The target is a peptidase inhibitor I78 family protein from Sphingomonas, possibly just one domain of it: MAAAVLLSGCATGTSGSSSAEGAMCNANAAEKFVGRPLEGNQEAAQRAAAARVVRTYITGSALTMDFRQDRLNIETTPEGIITQVSCG

The starting binder is a nanobody, numbered sequentially along its chain: EVQLVESGGGLVQAGGSLRLSCAASGFPLSINLVTWYRQAPGKEREWVAAISPGGTTNYADSVKGRFTISRDNSKNTVYLQMNSLKPEDTAVYYCNVFRRLSKDLAVDYWGQGTQVTVSS

Predicted structure:
Amino acid sequence: MAAAVLLSGCATGTSGSSSAEGAMCNANAAEKFVGRPLEGNQEAAQRAAAARVVRTYITGSALTMDFRQDRLNIETTPEGIITQVSCG
Amino acid sequence: EVQLVESGGGLVQAGGSLRLSCAASGFPLSINLVTWYRQAPGKEREWVAAISPGGTTNYADSVKGRFTISRDNSKNTVYLQMNSLKPEDTAVYYCNVFRRLSKDLAVDYWGQGTQVTVSS
Repeated sequence: MAAAVLLSGCATGTSGSSSAEGAMCNANAAEKFVGRPLEGNQEAAQRAAAARVVRTYITGSALTMDFRQDRLNIETTPEGIITQVSCG
Repeated sequence: EVQLVESGGGLVQAGGSLRLSCAASGFPLSINLVTWYRQAPGKEREWVAAISPGGTTNYADSVKGRFTISRDNSKNTVYLQMNSLKPEDTAVYYCNVFRRLSKDLAVDYWGQGTQVTVSS
């Protein structure tokens, strides 16, 4: 039976990026977003970095130790202000 | 002890200008992200402008072109020049400094705020 409808909302990070293919993340291109709120700026920062995926975190949060060359990492303050960006 | 002190607020007619100051003691502002926020009565605190350690400035759309954030390292002070003021700019303005102490530890410092009132 089509309970498969429950699958629909699952996609974590369904940010709809159409950026270049994943090997090209460029954090320097997103540096201009440092100091802006993450709200309303996440997709623009992702596009500027050409990243396929984004991970956000507050300073001091535990992060997985995996490296993804197509991922933009965005650090924020507790108030949600972007403090640094990196690829990995 | 670390302190941030805002000053420069006051009452001004619409179309006028004010320059706010955020002076720090106990640590240098030059290597920290400094942000101005404002809070009008009955509203949530709103981000206004920021200057990064690298000198990159960013502004809320509502103030872009009218407000300018700058830093004078010799005085350990960040300024917010506010031109073409509107009644909608009426708020208490707060200076916030995000100070990183290590890769995993940061402290936010807040000033007590300075009142800006723009009369129509």

The site joins the target's E31 to P37 stretch, running from helix into loop, with a loop at T59 and G60 and the strands and turn from E75 to Q84. The binder meets it with its three CDR loops and framework residues such as W47 and W110. Nothing here was measured: all structures and outcomes are computed. Mutations always refer to the binder, and each candidate is compared with the working design, the best so far.

Would L33I+R100P+L105V+D108E strengthen the predicted grip? Binder L33 rests on target G35, R100 forms a salt bridge with target E75, L105 grazes target T59, and D108 lies near the like-charged target E79. No, the modelled grip weakens. I33 shifts to target T83 and F98 picks up target P78, but P100 and V105 make no lasting contact. Losing the salt bridge while keeping the repulsion is a plausible cause.

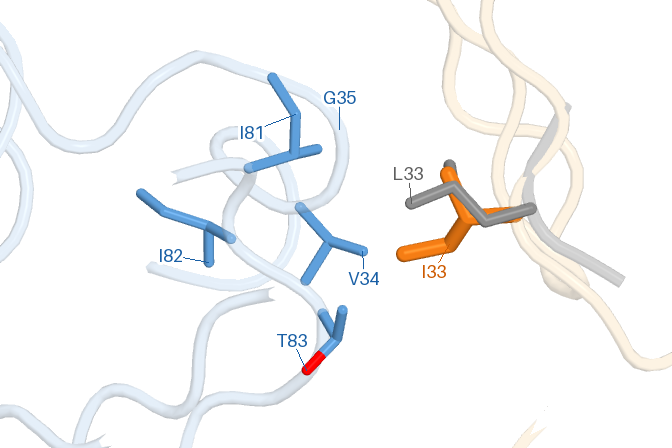
L33I near target G35 and T83, with the old side chain gray, the new one orange and target residues blue. The close-ups each come from a single predicted structure, whose polar contacts are dashed; the discussion ignores those that don't recur across predictions.

How does L33F+N58E+F98Y+D108Q compare in predicted affinity? Besides L33 and D108, this changes N58, which hydrogen-bonds to target R36 and the backbone of target K32 and V34, and F98, which lies against target T59, T77 and T83. It falls far short, with no reliable bound pose. Glutamate's side chain cannot donate hydrogen bonds as asparagine's does, which may contribute.

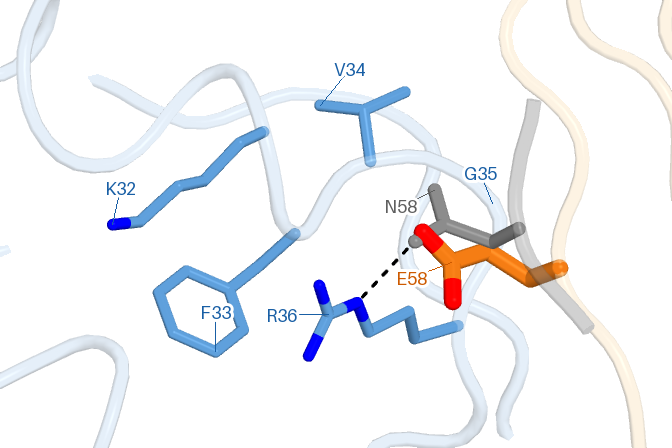
N58E beside target K32 to R36.

Were the binder to carry L33V+F98M+L105M+D108I, how would it fare? The old residues sit by the target's G35, three threonines, T59 and E79, respectively. Likely far worse, and the model cannot place it with confidence. All four replacements are hydrophobic, so shape, such as F98's flat ring, may matter more than greasiness.

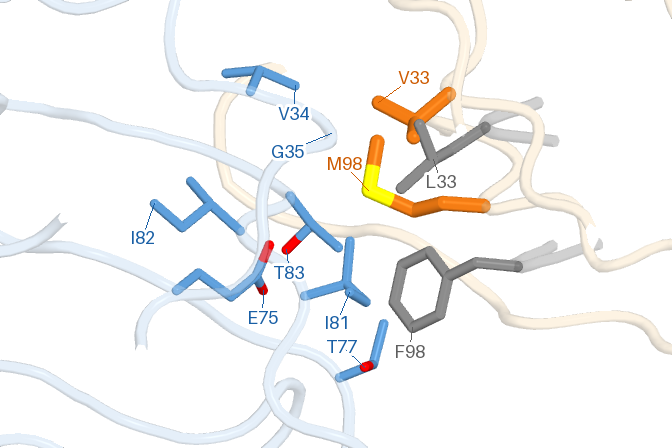
F98M and L33V with target G35, T77 and T83.

Would L33E+F98Y+K103Y tighten the computed hold? L33 and F98 are packing residues, while K103 only brushes target T59. No, predicted binding weakens greatly and the pose is uncertain. A charge and a hydroxyl at the packing positions could be costly to bury.

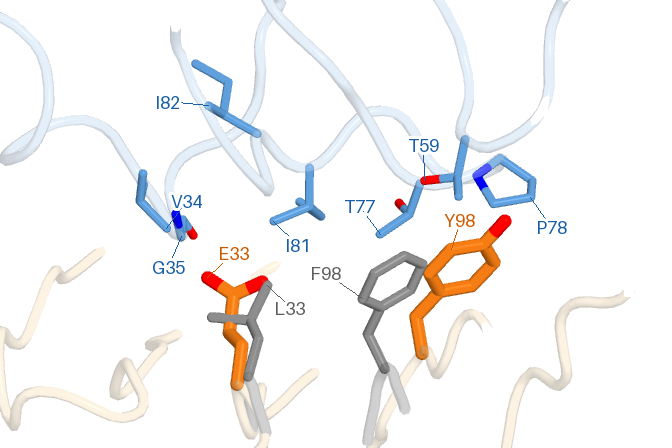
F98Y and L33E overlaid on the working design's pose, near target G35, T59 and T77.

Where does A50E+N58D+F98L+A106S stand in modelled affinity? A50 sits against target G35 and A106 skims target T59, while N58 and F98 supply their hydrogen bonds and ring. It lands far below the working design, without a dependable pose. Glutamate may not fit where alanine meets the target's backbone, though the other mutations cloud the cause.

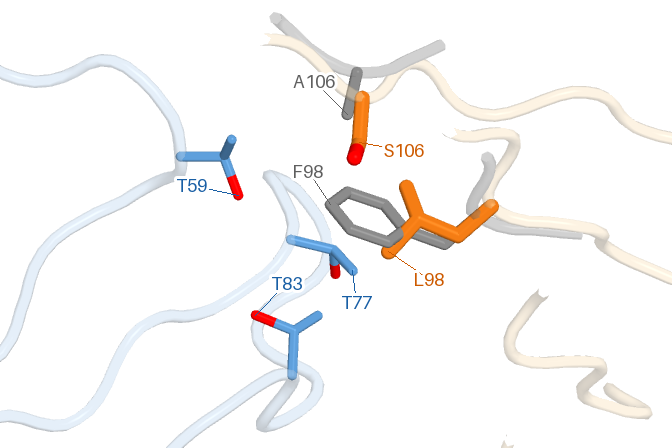
F98L and A106S overlaid on the working design's pose, near target T59, T77 and T83.

With G54S+D104R+L105Q, how would the binder be expected to do? G54 has no regular partner, D104 lightly touches target T59 and G60, and L105 grazes T59. Likely better, and this becomes the working design. R104 extends its faint contact to target S61 and A62, while S54 and Q105 hold nothing steadily. Such light contacts do not explain the gain well, though a more positive CDR3 might suit the target's nearby glutamates.

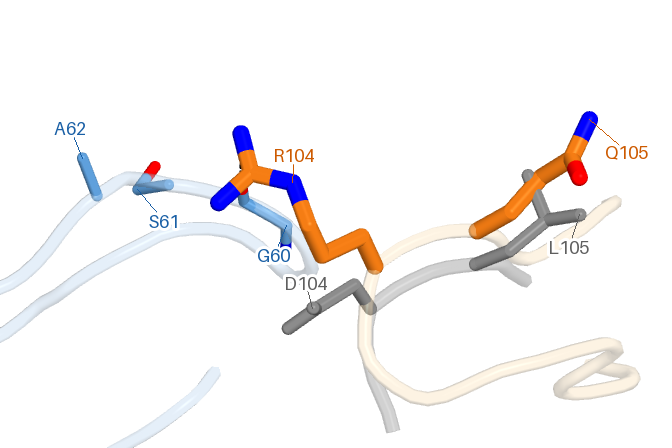
D104R and L105Q near target G60, S61 and A62.

Would L33V+N58R+D108P improve the modelled grip? These positions pack on target G35, hydrogen-bond along target K32 to R36, and face target E79. No, predicted binding drops sharply, and no convincing pose emerges. Arginine may be too long for N58's bonds, and it would bring positive charge toward target K32 and R36.

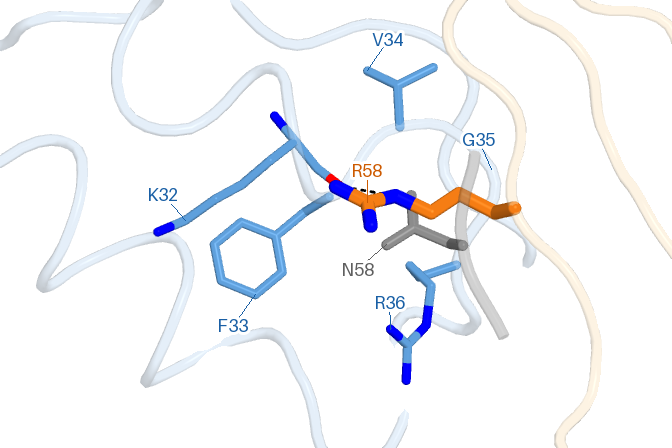
N58R beside target K32 to R36.

How does the predicted affinity of N58S+F98M+R100K compare? The originals provide the hydrogen-bond cluster, the ring on the target's threonines and the bridge to target E75. It trails by a wide margin, with its placement unresolved. Each swap keeps the general chemistry but alters reach or shape, suggesting that geometry matters at one or more of them.

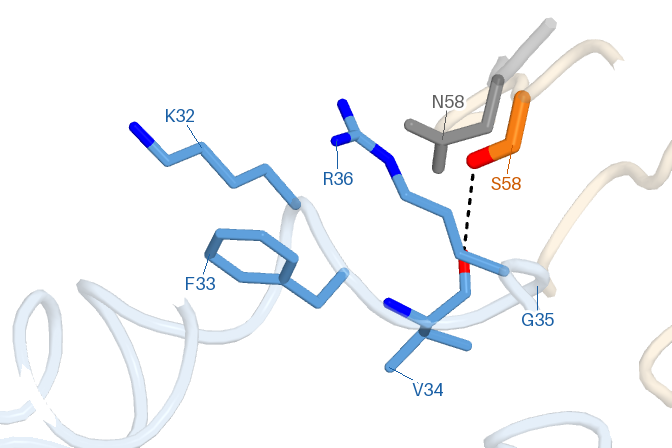
N58S beside target K32 to R36.

Were the binder given T56K+F98S+D108H, how would it fare? T56 leans on target K32, F98 covers the target's threonines, and D108 faces target E79. Likely worse. K56 still packs against K32, H108 hydrogen-bonds to target T59 and meets target T77 and P78, and K103 gains a backbone hydrogen bond with target Q84. But S98 scarcely reaches T77 and T83, and W47 loses its packing on target R36. The new contacts apparently cannot repay those losses.

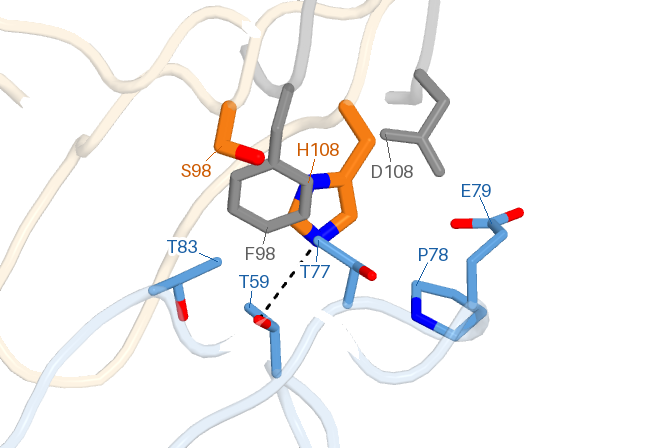
F98S and D108H with target T59, T77, P78 and T83.

Would R100Q+R104K+A106G strengthen predicted binding? R100 pairs with target E75, R104 skims target T59 to A62, and A106 brushes T59. No, the computed grip is much weaker. Q100 merely grazes target T59, E75 and Q84, while K104 and G106 stay peripheral. The lost bridge is the likeliest reason, even though binder R45 finds another with target E79 and L33 gains target I81.

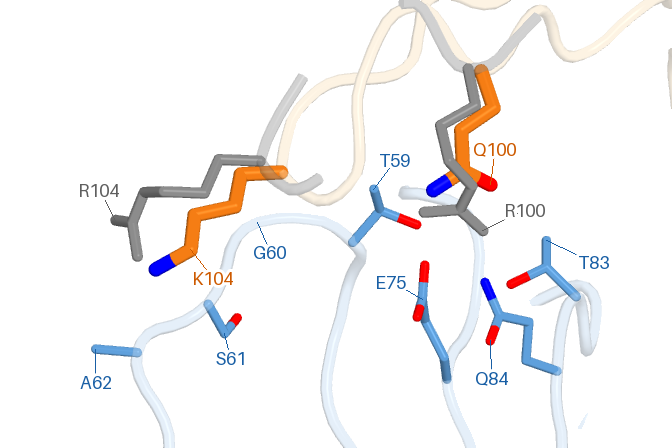
R100Q and R104K near target T59, G60, E75 and Q84.

How does A50E+F98E+R100K measure up in expected affinity? The old residues meet the target's G35, threonines and E75. It falls well short, and the model settles on no trustworthy pose. Two acids replace nonpolar packing residues, and E98 could also be repelled by the target's glutamates.

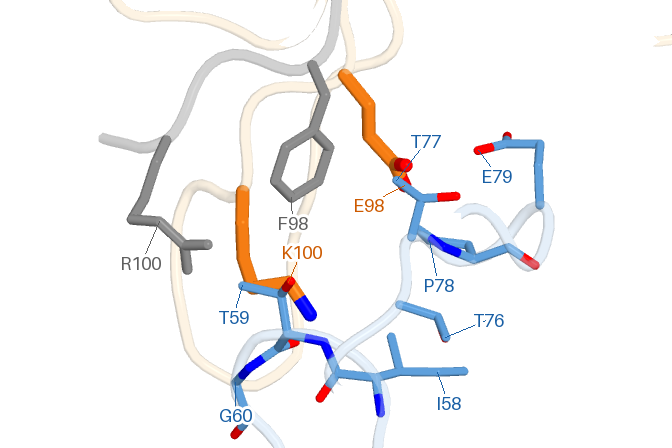
R100K and F98E overlaid on the working design's pose, near target T59, T77 and E79.

What would the model expect from N58D+F98H+R100H+R104H? These replace the hydrogen-bonding amide, the packing ring, the partner of target E75 and a light touch on target T59 to A62. Likely far worse binding, with the pose in doubt. Histidine is more polar than phenylalanine and mostly uncharged at neutral pH, so it may fill neither F98's role nor R100's.

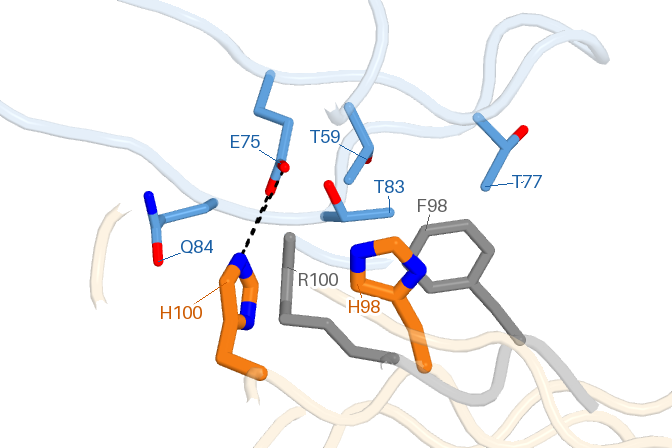
F98H and R100H with target T59, E75, T77 and T83.

Would L33F+A50F+R100F firm up the predicted hold? L33 and A50 both rest on target G35, and R100 bridges to target E75. No, modelled binding suffers badly, and no pose is credible. Two large rings may crowd the close approach that a glycine allows, while the third cannot pair with an acid.

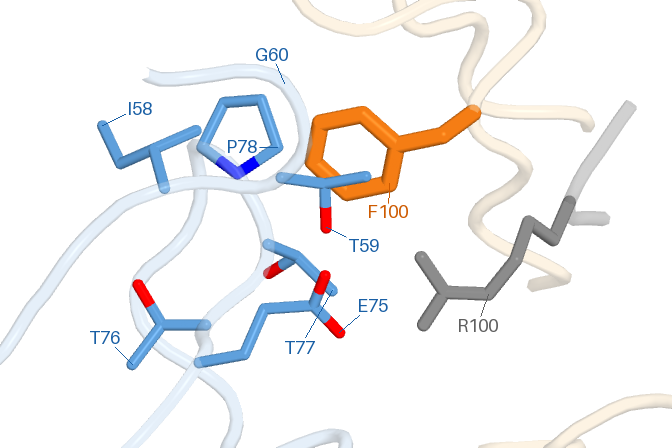
R100F overlaid on the working design's pose, near target T59, E75 and T77.

How does N58Y+R100K+R104Q compare in computed affinity? N58 bonds to target K32, V34 and R36, R100 to target E75, and R104 skirts the target's T59 loop. It comes out far behind, with no assured placement. Tyrosine probably cannot reproduce the compact amide's bonds, though the other mutations may share responsibility.

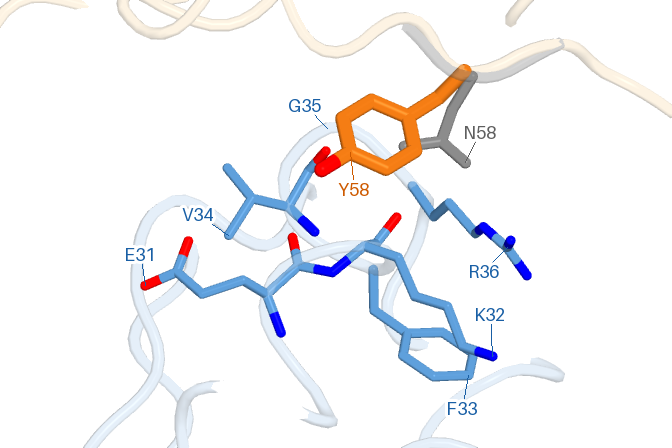
N58Y overlaid on the working design's pose, beside target E31 to R36.

Were the binder to carry V34T+T56V+R104L+D108S, how would it do? Binder V34 has no steady partner, T56 rests on target K32, R104 skirts the target's T59 loop, and D108 sits near target E79. Likely better, so all four are carried forward. T34 stays out of contact, V56 keeps the packing on K32, L104 grazes target G60, and S108 just touches E79. Relief of the repulsion may help, as may valine's fit to lysine's hydrocarbon stem. Earlier candidates also removed D108's charge, but each altered F98 or N58 as well.

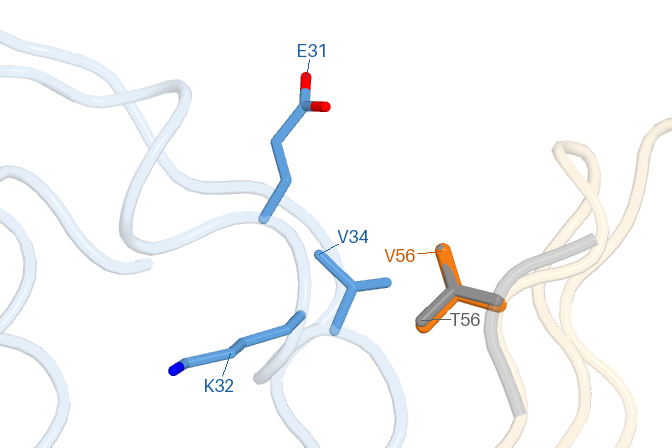
T56V near target E31, K32 and V34.

Would T57I+K103P+L104I strengthen the modelled grip? T57 and K103 make no consistent contact here, and L104 only brushes target G60. Yes, predicted binding strengthens, and this becomes the working design. I104 now packs against G60, P103 grazes target T59, and I57 remains without a partner. The branched side chain may fit the target loop more snugly, and proline may stiffen CDR3, but neither is tested alone.

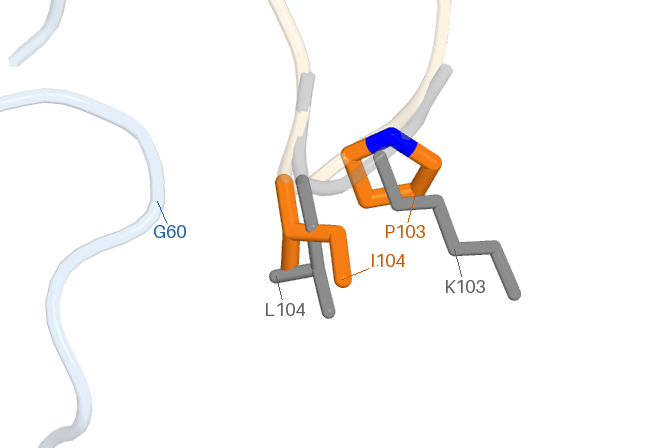
L104I and K103P near target G60.

Where does S52G+S54Y+F98L+S108T fall in predicted affinity? S52, S54 and S108 lightly touch target V34, E31 and E79, respectively, while F98 spans the target's threonines. It falls far short. G52, Y54 and T108 lose those touches, and L98 retains only target T83. L33 gains T83 and P103 a backbone hydrogen bond with target Q84, but these seem not to replace the ring's broad coverage.

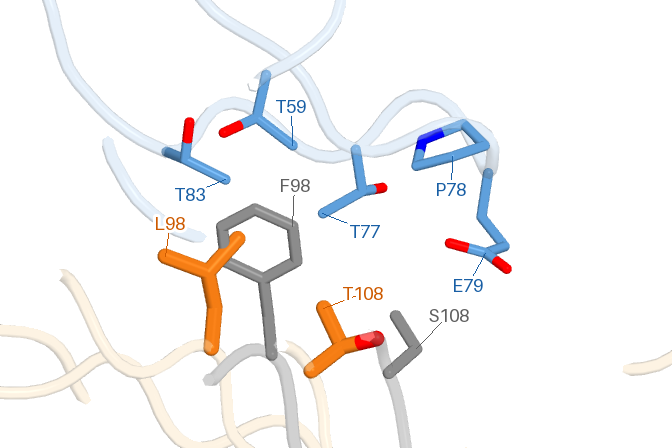
F98L and S108T with target T59, T77, E79 and T83.

The best design overall therefore carries V34T+G54S+T56V+T57I+K103P+D104I+L105Q+D108S. It is predicted to bind far better than the start, with moderate confidence in its interface: EVQLVESGGGLVQAGGSLRLSCAASGFPLSINLTTWYRQAPGKEREWVAAISPSGVINYADSVKGRFTISRDNSKNTVYLQMNSLKPEDTAVYYCNVFRRLSPIQAVSYWGQGTQVTVSS

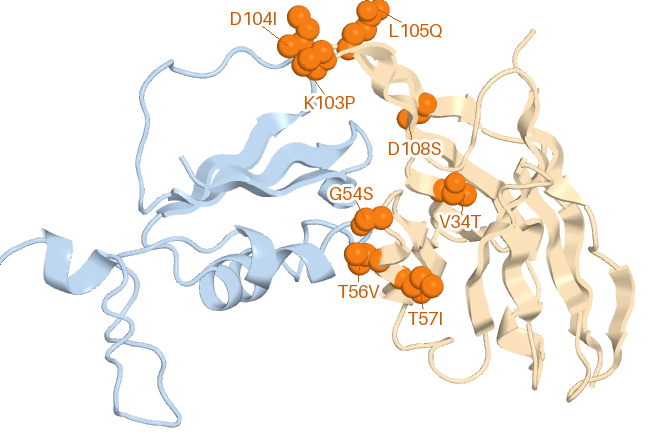
The final complex, with the target pale blue, the binder pale orange and side chains that differ from the start as orange spheres.

The predictions favor keeping the binder's compact amide N58 against target K32, V34 and R36, its flat nonpolar F98 over target T59, T77 and T83, and R100 paired with target E75. They also favor L33 and a small A50 against target G35. Every candidate that changed one of these five did worse, although always with several mutations at once. The framework, never varied, adds W47 on target G35 to P37 and I81, Y37 on I81, and W110 on target E79.

The modelled gains come around the edges, in combinations that include valine at binder 56 against target K32, isoleucine at 104 against target G60, and a small neutral residue at 108 near target E79. The predictions argue against bulk or charge facing target G35, an acid at 108, and trading the central ring, amide or salt bridge for scattered new contacts.